The binder covers a surface made of β-strands, their neighbouring loops and part of a helix. This surface belongs to the target, a Phage-Barnase-EndoU-ColicinE5/D-RelE like nuclease 3 domain-containing protein from Bacilli.

Target sequence: MKDVEKSTKKASGADKLLKPDLLDELSKSGAKYNPDDVVMVTKNTEKDLLWLEYGNNKAGLNHIEVRHANDFSKRGINNIPEFIYDMLKNKPISIVESSRGLNATYLVNGKKYLIAYGKNGFIVSVYPI

Starting minibinder, 73 residues: MKLTKEKVSEVYYAVMDNSRNADEDDEDFEAFYDVMERNPVQTDESLDKLIDQILENPKLKRIAKKLYKKYLQ

Predicted starting complex, target first:
Amino acid sequence: MKDVEKSTKKASGADKLLKPDLLDELSKSGAKYNPDDVVMVTKNTEKDLLWLEYGNNKAGLNHIEVRHANDFSKRGINNIPEFIYDMLKNKPISIVESSRGLNATYLVNGKKYLIAYGKNGFIVSVYPI
Amino acid sequence: MKLTKEKVSEVYYAVMDNSRNADEDDEDFEAFYDVMERNPVQTDESLDKLIDQILENPKLKRIAKKLYKKYLQ
């Protein structure tokens, strides 16, 4: 009954993609989102709180996979959420910003990637360019 | 209405902001979104070039007017 595995399981949601404090911050941000679909939440170097949902064929991980998984695979990237997390720890090389959202370009291992995200931090798409 | 460069820029970002809630069968949204992804916007110059392309294409211009009314009016 006193199972050390249960204590370990209680920590299972604390990996780097789903840190509890950032999930809590997102829940209090006023953003409209689907909590059960969040696959990654983090802050970029500008301290924007960004999150990736599984989403649909127009936005989120499903969209990225449907439209761009082959492009990522050609660059040796098969864990797209983890790649996006790591990419966002770099300083972007360019940003185009409006009141509604941003496009940021990143250089990772000599290759360019574009991220499009809303002003509230919802990640719309990420793809190699 | 008269579709200016500024209004096309607003549509670009409104489409981005509304992508998660767009209907799967919204052909106007899909057509505009496809153009956005095929023309990566990395700088203000690349955005301006895309805006010009949209304004010069009668079909895309009509789509942009519809999307402006849908999301921005």
């Amino acid at each position: 009954m006193k199972d050390v595995e249960k204590s370990t399981k209680k920590a299972s949601g604390a990996d780097k993609l789903l840190k509890p404090d950032l999930l809590d911050e997102l829940s209090k941000s006023g953003a409209k989102y689907n909590p059960d679909d969040v696959v990654m939440v983090t802050k970029n170097t500008e301290k924007d709180l960004l999150w990736l949902e599984y989403g649909n064929n127009k936005a989120g991980l499903n969209h990225i996979e449907v439209r761009h998984a082959n492009d990522f695979s050609k660059r040796g990237i098969n864990n797209i959420p983890e790649f996006i997390y790591d990419m966002l720890k770099n300083k972007p090389i360019s940003i185009v910003e409006s009141s509604r959202g941003l496009n940021a370009t990143y250089l990772v291992n000599g290759k360019k990637y574009l991220i499009a995200y809303g002003k509230n931090g919802f990640i719309v798409s990420v793809y190699p360019i | 209405m008269k579709l200016t460069k500024e209004k096309v820029s607003e549509v670009y970002y409104a489409v981005m902001d509304n992508s998660r809630n767009a209907d799967e069968d919204d052909e106007d949204f899909e057509a505009f979104y496809d153009v956005m992804e095929r023309n990566p916007v990395q700088t203000d110059e690349s955005l301006d070039k895309l805006i010009d392309q949209i304004l010069e294409n009668p079909k895309l211009k009509r789509i942009a007017k519809k999307l402006y009314k849908k999301y921005l009016q």

All structures and outcomes here are computed predictions, untested by experiment. Each design makes one edit to the reference, the best design so far, which is initially the starting sequence. Edited residues always belong to the binder.

Problem: Asp44, in helix 3, only grazes the target's Val96. What does D44M do?

Solution: The design ranks lower. It has no reliable pose, and so faint an original contact does not explain the drop.

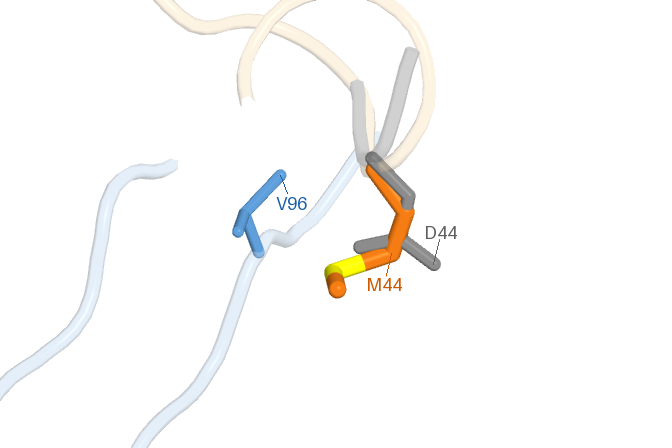
D44M near Val96, with the old side chain gray, the new one orange and target residues blue. Here and below, any dashes link polar atoms that lie close in one sampled model; only those that persist from model to model count as bonds in the text.

Problem: Glu30, in helix 2, forms a salt bridge with the target's Arg67. How does E30Y fare?

Solution: Predicted affinity decreases sharply. The binder cannot be placed with confidence, but a bulky, uncharged ring may suit this basic patch less well than an acid.

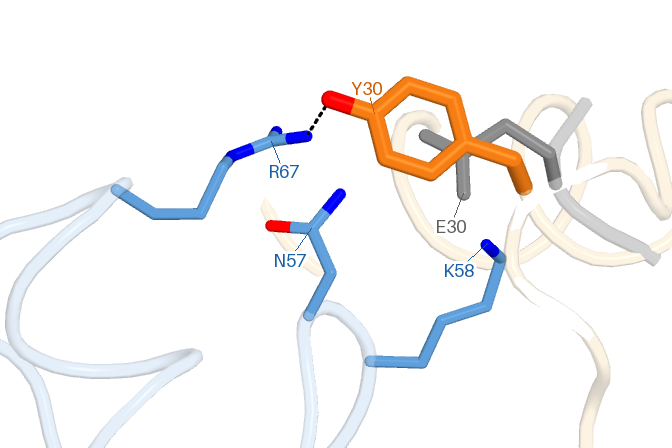
E30Y with the target's Asn57, Lys58 and Arg67.

Problem: Loop residue Arg20 pairs with the target's Glu53, hydrogen-bonds to its Lys32 backbone and rests on its Phe122, while Arg20's own backbone bonds to target Asn56. What follows from R20A?

Solution: This is a far poorer predicted binder, with no dependable pose. Alanine presumably has neither the reach nor the charge to keep the polar side-chain contacts.

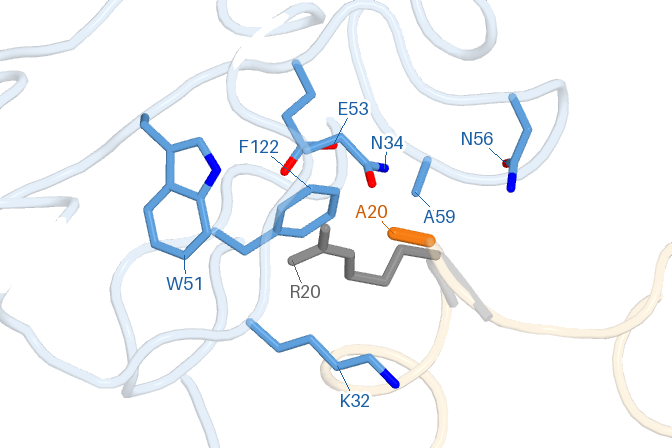
R20A laid onto the reference pose, beside the target's Lys32, Glu53 and Phe122.

Problem: Loop residue Glu24 hydrogen-bonds to target Asn57 and, through its backbone, to target Lys58. Where does E24Y rank?

Solution: It ranks lower. Its contacts are uncertain, though the ring may disturb the loop's polar fit.

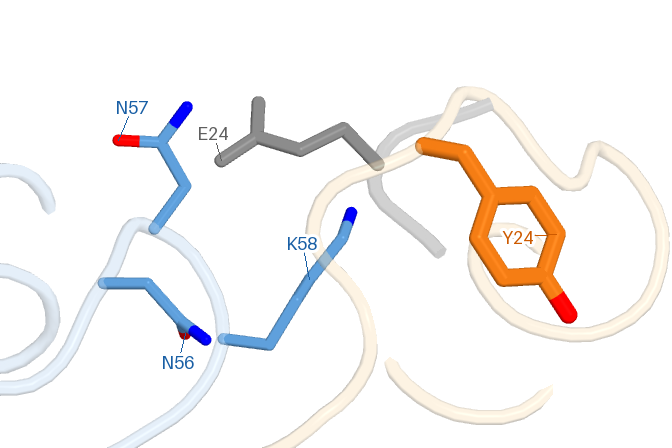
E24Y with the target's Asn56, Asn57 and Lys58.

Problem: Glu37, in helix 2, hydrogen-bonds to the target's His63 and Ser125, pairs with its Arg67 and lies against its Tyr127. What happens with E37Q?

Solution: The edit is predicted to destabilize the complex greatly. No trustworthy pose emerges, but since glutamine is nearly the same shape, the missing charge is the likely cause.

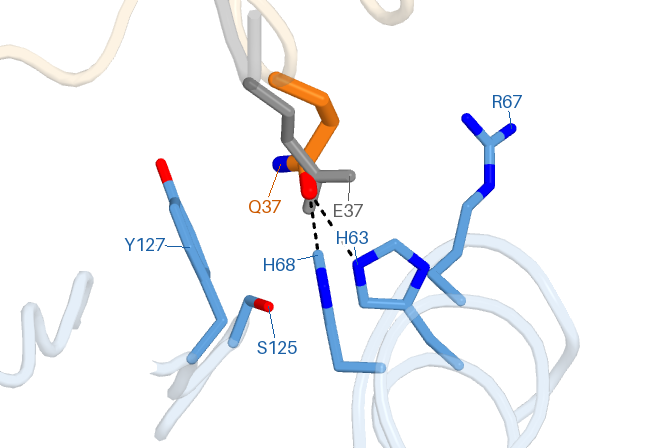
E37Q among the target's His63, Arg67, Ser125 and Tyr127.

Problem: R20K puts lysine where arginine meets the target's Lys32, Glu53, Asn56 and Phe122. How does it compare?

Solution: Predicted affinity is about unchanged, and the reference keeps Arg20. Lysine makes the same contacts, although the binder's Glu37 loses its bond to target Ser125. A long, positive side chain appears to be what matters.

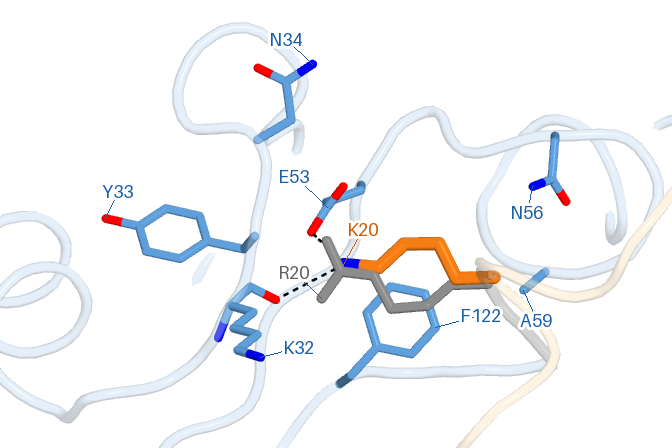
R20K with the target's Lys32, Glu53, Asn56 and Phe122.

Problem: Loop residue Pro40 sits against the target's Ile129. What is the effect of P40W?

Solution: The design ranks far lower, and its placement is unresolved. Tryptophan may be too large here, or the loop may need proline's rigidity.

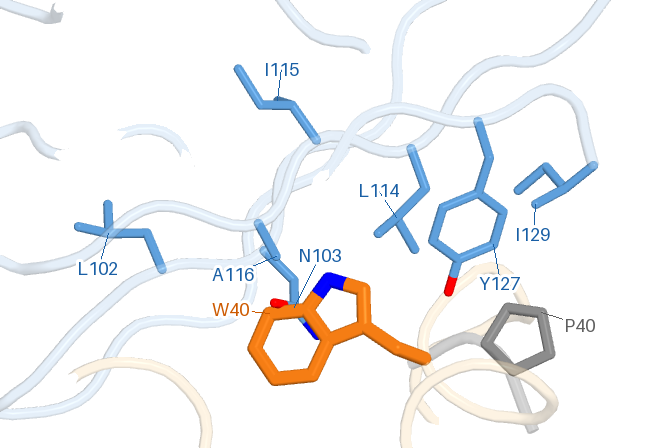
P40W laid onto the reference pose, near the target's Leu114, Tyr127 and Ile129.

Problem: Ser19, in helix 1, brushes the target's Asn56, Lys58, Ala59 and Val124. What comes of S19A?

Solution: The edit is predicted to boost binding and joins the reference. Ala19 settles against target Lys58, while the binder's Glu24 loses its bond to target Asn57. A methyl group probably suits both the helix and lysine's hydrocarbon stem better than serine does.

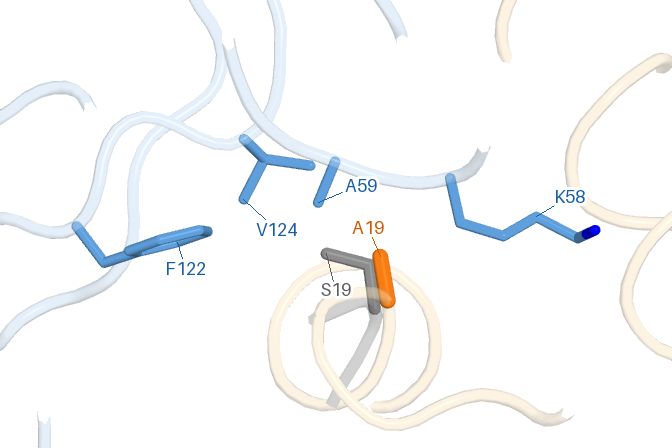
S19A with the target's Lys58, Ala59 and Val124.

Problem: Met16, in helix 1, lies on the target's Ala116 and Val124. How does M16Q fare?

Solution: Predicted affinity increases greatly, making this the new reference. Gln16 keeps both contacts and adds hydrogen bonds to the target's Leu102 backbone and Asn103, and the binder's Pro40 now reaches target Tyr127. Glutamine seems to fill methionine's space while also satisfying nearby polar groups.

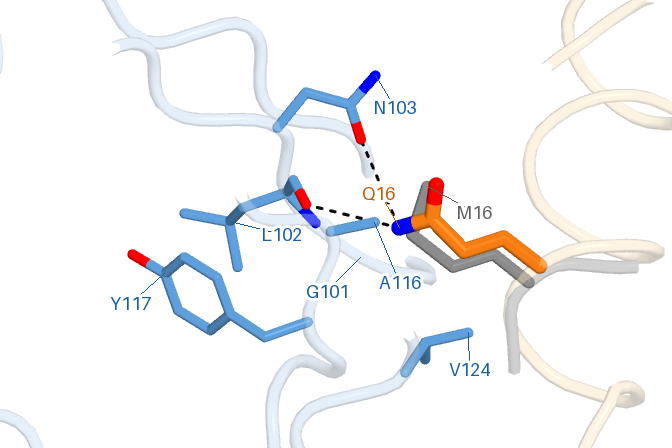
M16Q among the target's Leu102, Asn103, Ala116 and Val124.

Problem: Ala19 touches the target's Lys58. What does A19T do?

Solution: It makes a much poorer predicted binder. Thr19 touches target Lys58 and Val124, and the binder's Ala22 also meets that lysine. These added contacts do not explain the loss, though a β-branched side chain may strain the helix or crowd the site.

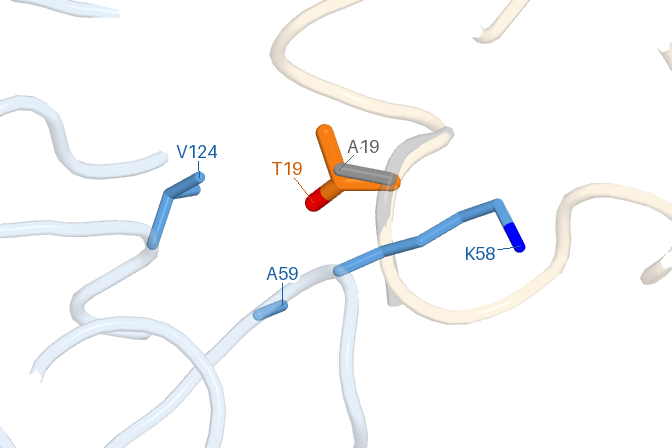
A19T beside the target's Lys58, Ala59 and Val124.

Problem: Tyr13, in helix 1, covers the target's Ser98, Arg100 and Gly101. Where does Y13Q rank?

Solution: It ranks far lower. Gln13 touches target Leu102 instead, and the binder's Leu47 meets target Val96. Neither apparently replaces a flat ring lying across this strand and loop.

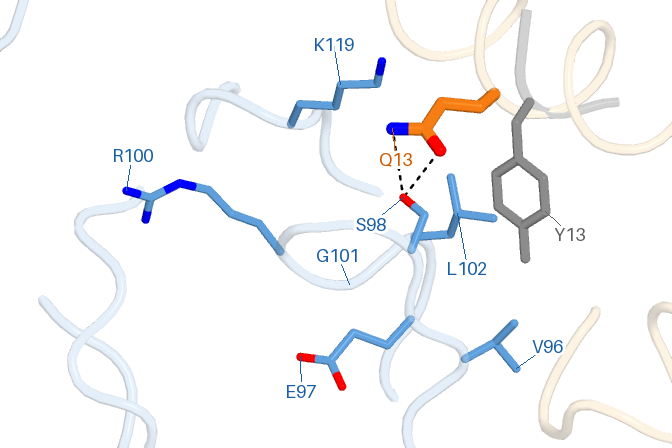
Y13Q with the target's Ser98, Arg100, Gly101 and Leu102.

Problem: Asp34, in helix 2, forms a salt bridge with the target's Arg67. What follows from lengthening it with D34E?

Solution: The design ranks about level, so Asp34 stays. Glu34 only skims Arg67, and the binder's Tyr33 and Glu37 lose hydrogen bonds to target His63 and Ser125, respectively. These particular contacts may contribute little.

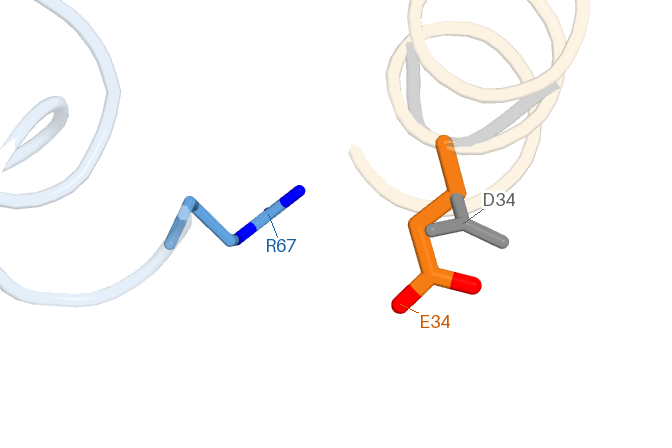
D34E beside the target's Arg67.

Problem: R20S puts a small polar residue where arginine engages the target's Lys32, Glu53, Asn56 and Phe122. What is the result?

Solution: The edit is predicted to diminish binding severely. Ser20 keeps Asn56 and Phe122 but loses Lys32 and Glu53, which supports a need for length and positive charge. The binder's Glu37 and Pro40 also lose their links to target Ser125 and Tyr127, respectively.

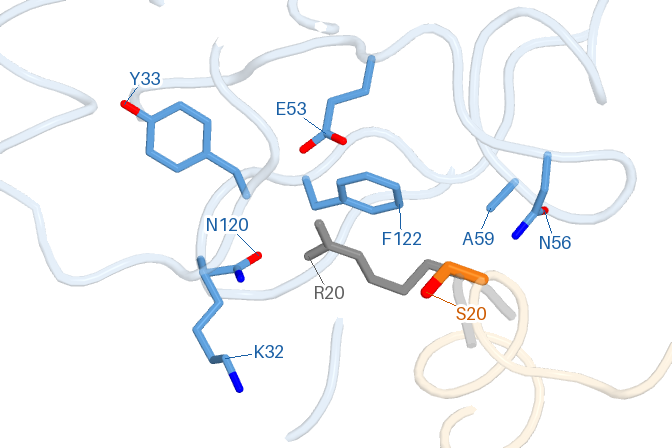
R20S with the target's Lys32, Glu53, Asn56 and Phe122.

Problem: In the current reference, Glu37 contacts the target's His63, Arg67, His68, Ser125 and Tyr127. How does the shorter acid of E37D compare?

Solution: Predicted affinity decreases steeply. Asp37 retains only the Arg67 salt bridge, and the binder's Tyr33 loses its bond to His63. Taken with E37Q, this suggests that the site needs both charge and reach.

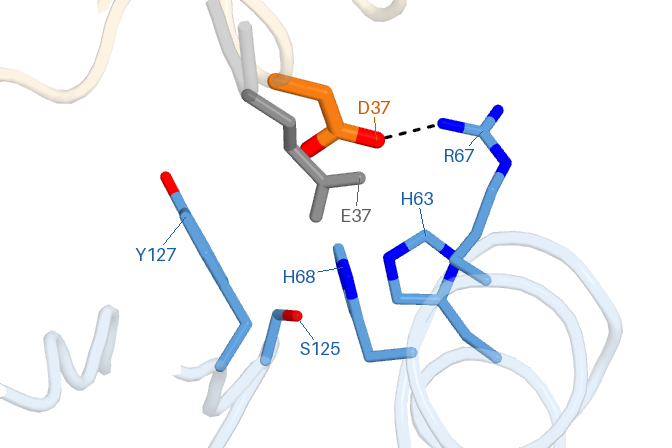
E37D among the target's His63, Arg67, His68, Ser125 and Tyr127.

Problem: Glu30 now leans on the target's Lys58 and forms salt bridges with both it and target Arg67. What does E30D do?

Solution: The design ranks higher and becomes the reference. Asp30 keeps just the Lys58 salt bridge, and the binder's Ala22 gains contact with that lysine. The shorter acid may let the binder settle around Lys58, and the bridge to Arg67 seems dispensable here.

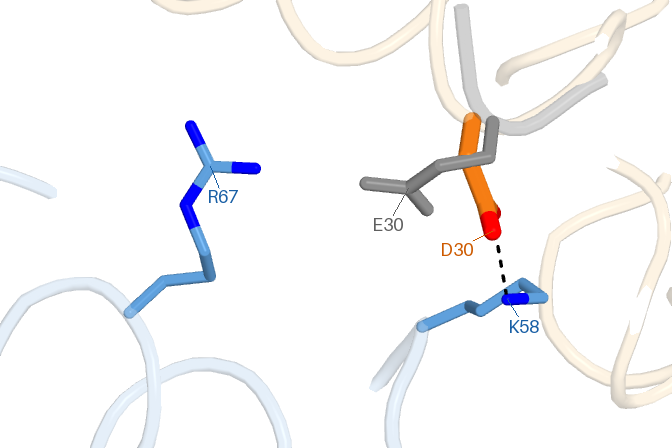
E30D with the target's Lys58 and Arg67.

Problem: Loop residue Val41 touches target Val96 and bonds through its backbone to target Asn103. What comes of V41I?

Solution: Predicted binding holds roughly steady, and Val41 remains. Ile41 touches both residues without the hydrogen bond. The binder's Tyr13 replaces its Tyr12 in bonding to Asn103, and its Gln42 leaves target Thr105. Gains and losses may simply cancel.

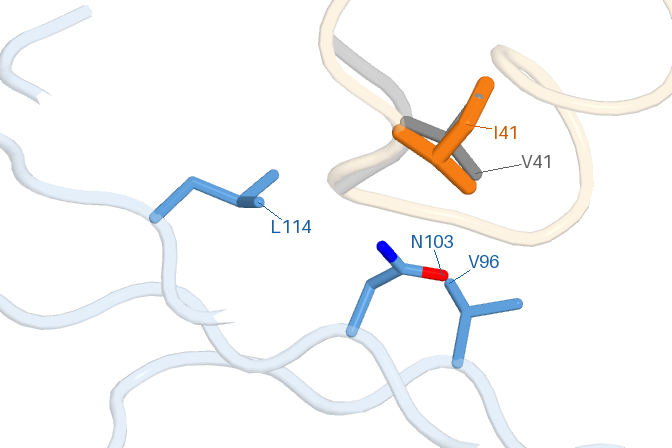
V41I near the target's Val96, Asn103 and Leu114.

Problem: A19L places leucine where alanine rests on the target's Lys58. How does it fare?

Solution: It is predicted to destabilize the complex markedly. Leu19 reaches target Lys58 and Val124, but the binder's Ala22 and Phe29 come away from Lys58, and its Tyr33 loses a bond to that lysine's backbone. The extra bulk probably wedges the surfaces apart.

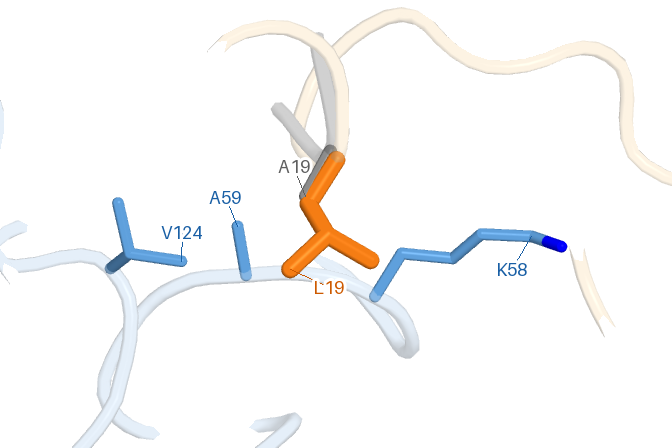
A19L beside the target's Lys58, Ala59 and Val124.

Problem: Tyr13 still lies over the target's Ser98, Arg100 and Gly101. What is the effect of Y13W?

Solution: This is a better predicted binder, and it takes over as the reference. Trp13 keeps those contacts and adds the target's Val96, Leu102 and Asn103, while the binder's Asp17 meets Arg100. The broader ring likely covers this patch more fully.

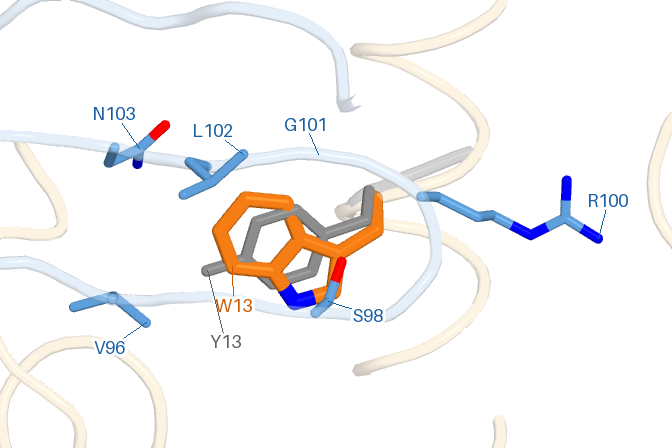
Y13W with the target's Val96, Ser98, Arg100, Gly101, Leu102 and Asn103.

The best design overall carries Y13W+M16Q+S19A+E30D and ranks far higher than the start, with a confidently modelled interface.

Final sequence: MKLTKEKVSEVYWAVQDNARNADEDDEDFDAFYDVMERNPVQTDESLDKLIDQILENPKLKRIAKKLYKKYLQ

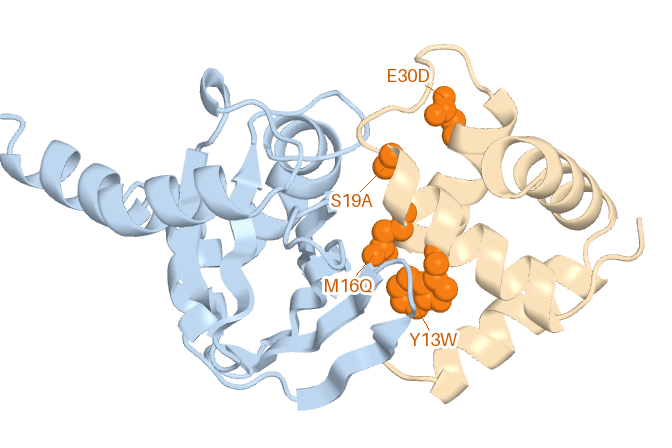
The final complex, with the target pale blue, the binder pale orange and side chains that differ from the start as orange spheres.

Against this target, the predictions favor a helix 1 with a broad aromatic ring at position 13, a glutamine at 16 that both packs and bonds to the target's backbone, and a small alanine at 19 against target Lys58. Loop position 20 calls for arginine or lysine to reach target Glu53. On helix 2, they favor aspartate at 30 for target Lys58 and a full-length glutamate at 37 for the target's His63, Arg67 and His68. Either acid serves at binder position 34, and valine or isoleucine at 41.

The changes to avoid in the binder are removing the ring at 13, enlarging 19, using a short neutral residue at 20, and shortening or neutralizing 37. Tyrosine at 24 or 30, tryptophan at 40 and methionine at 44 also lower predicted affinity.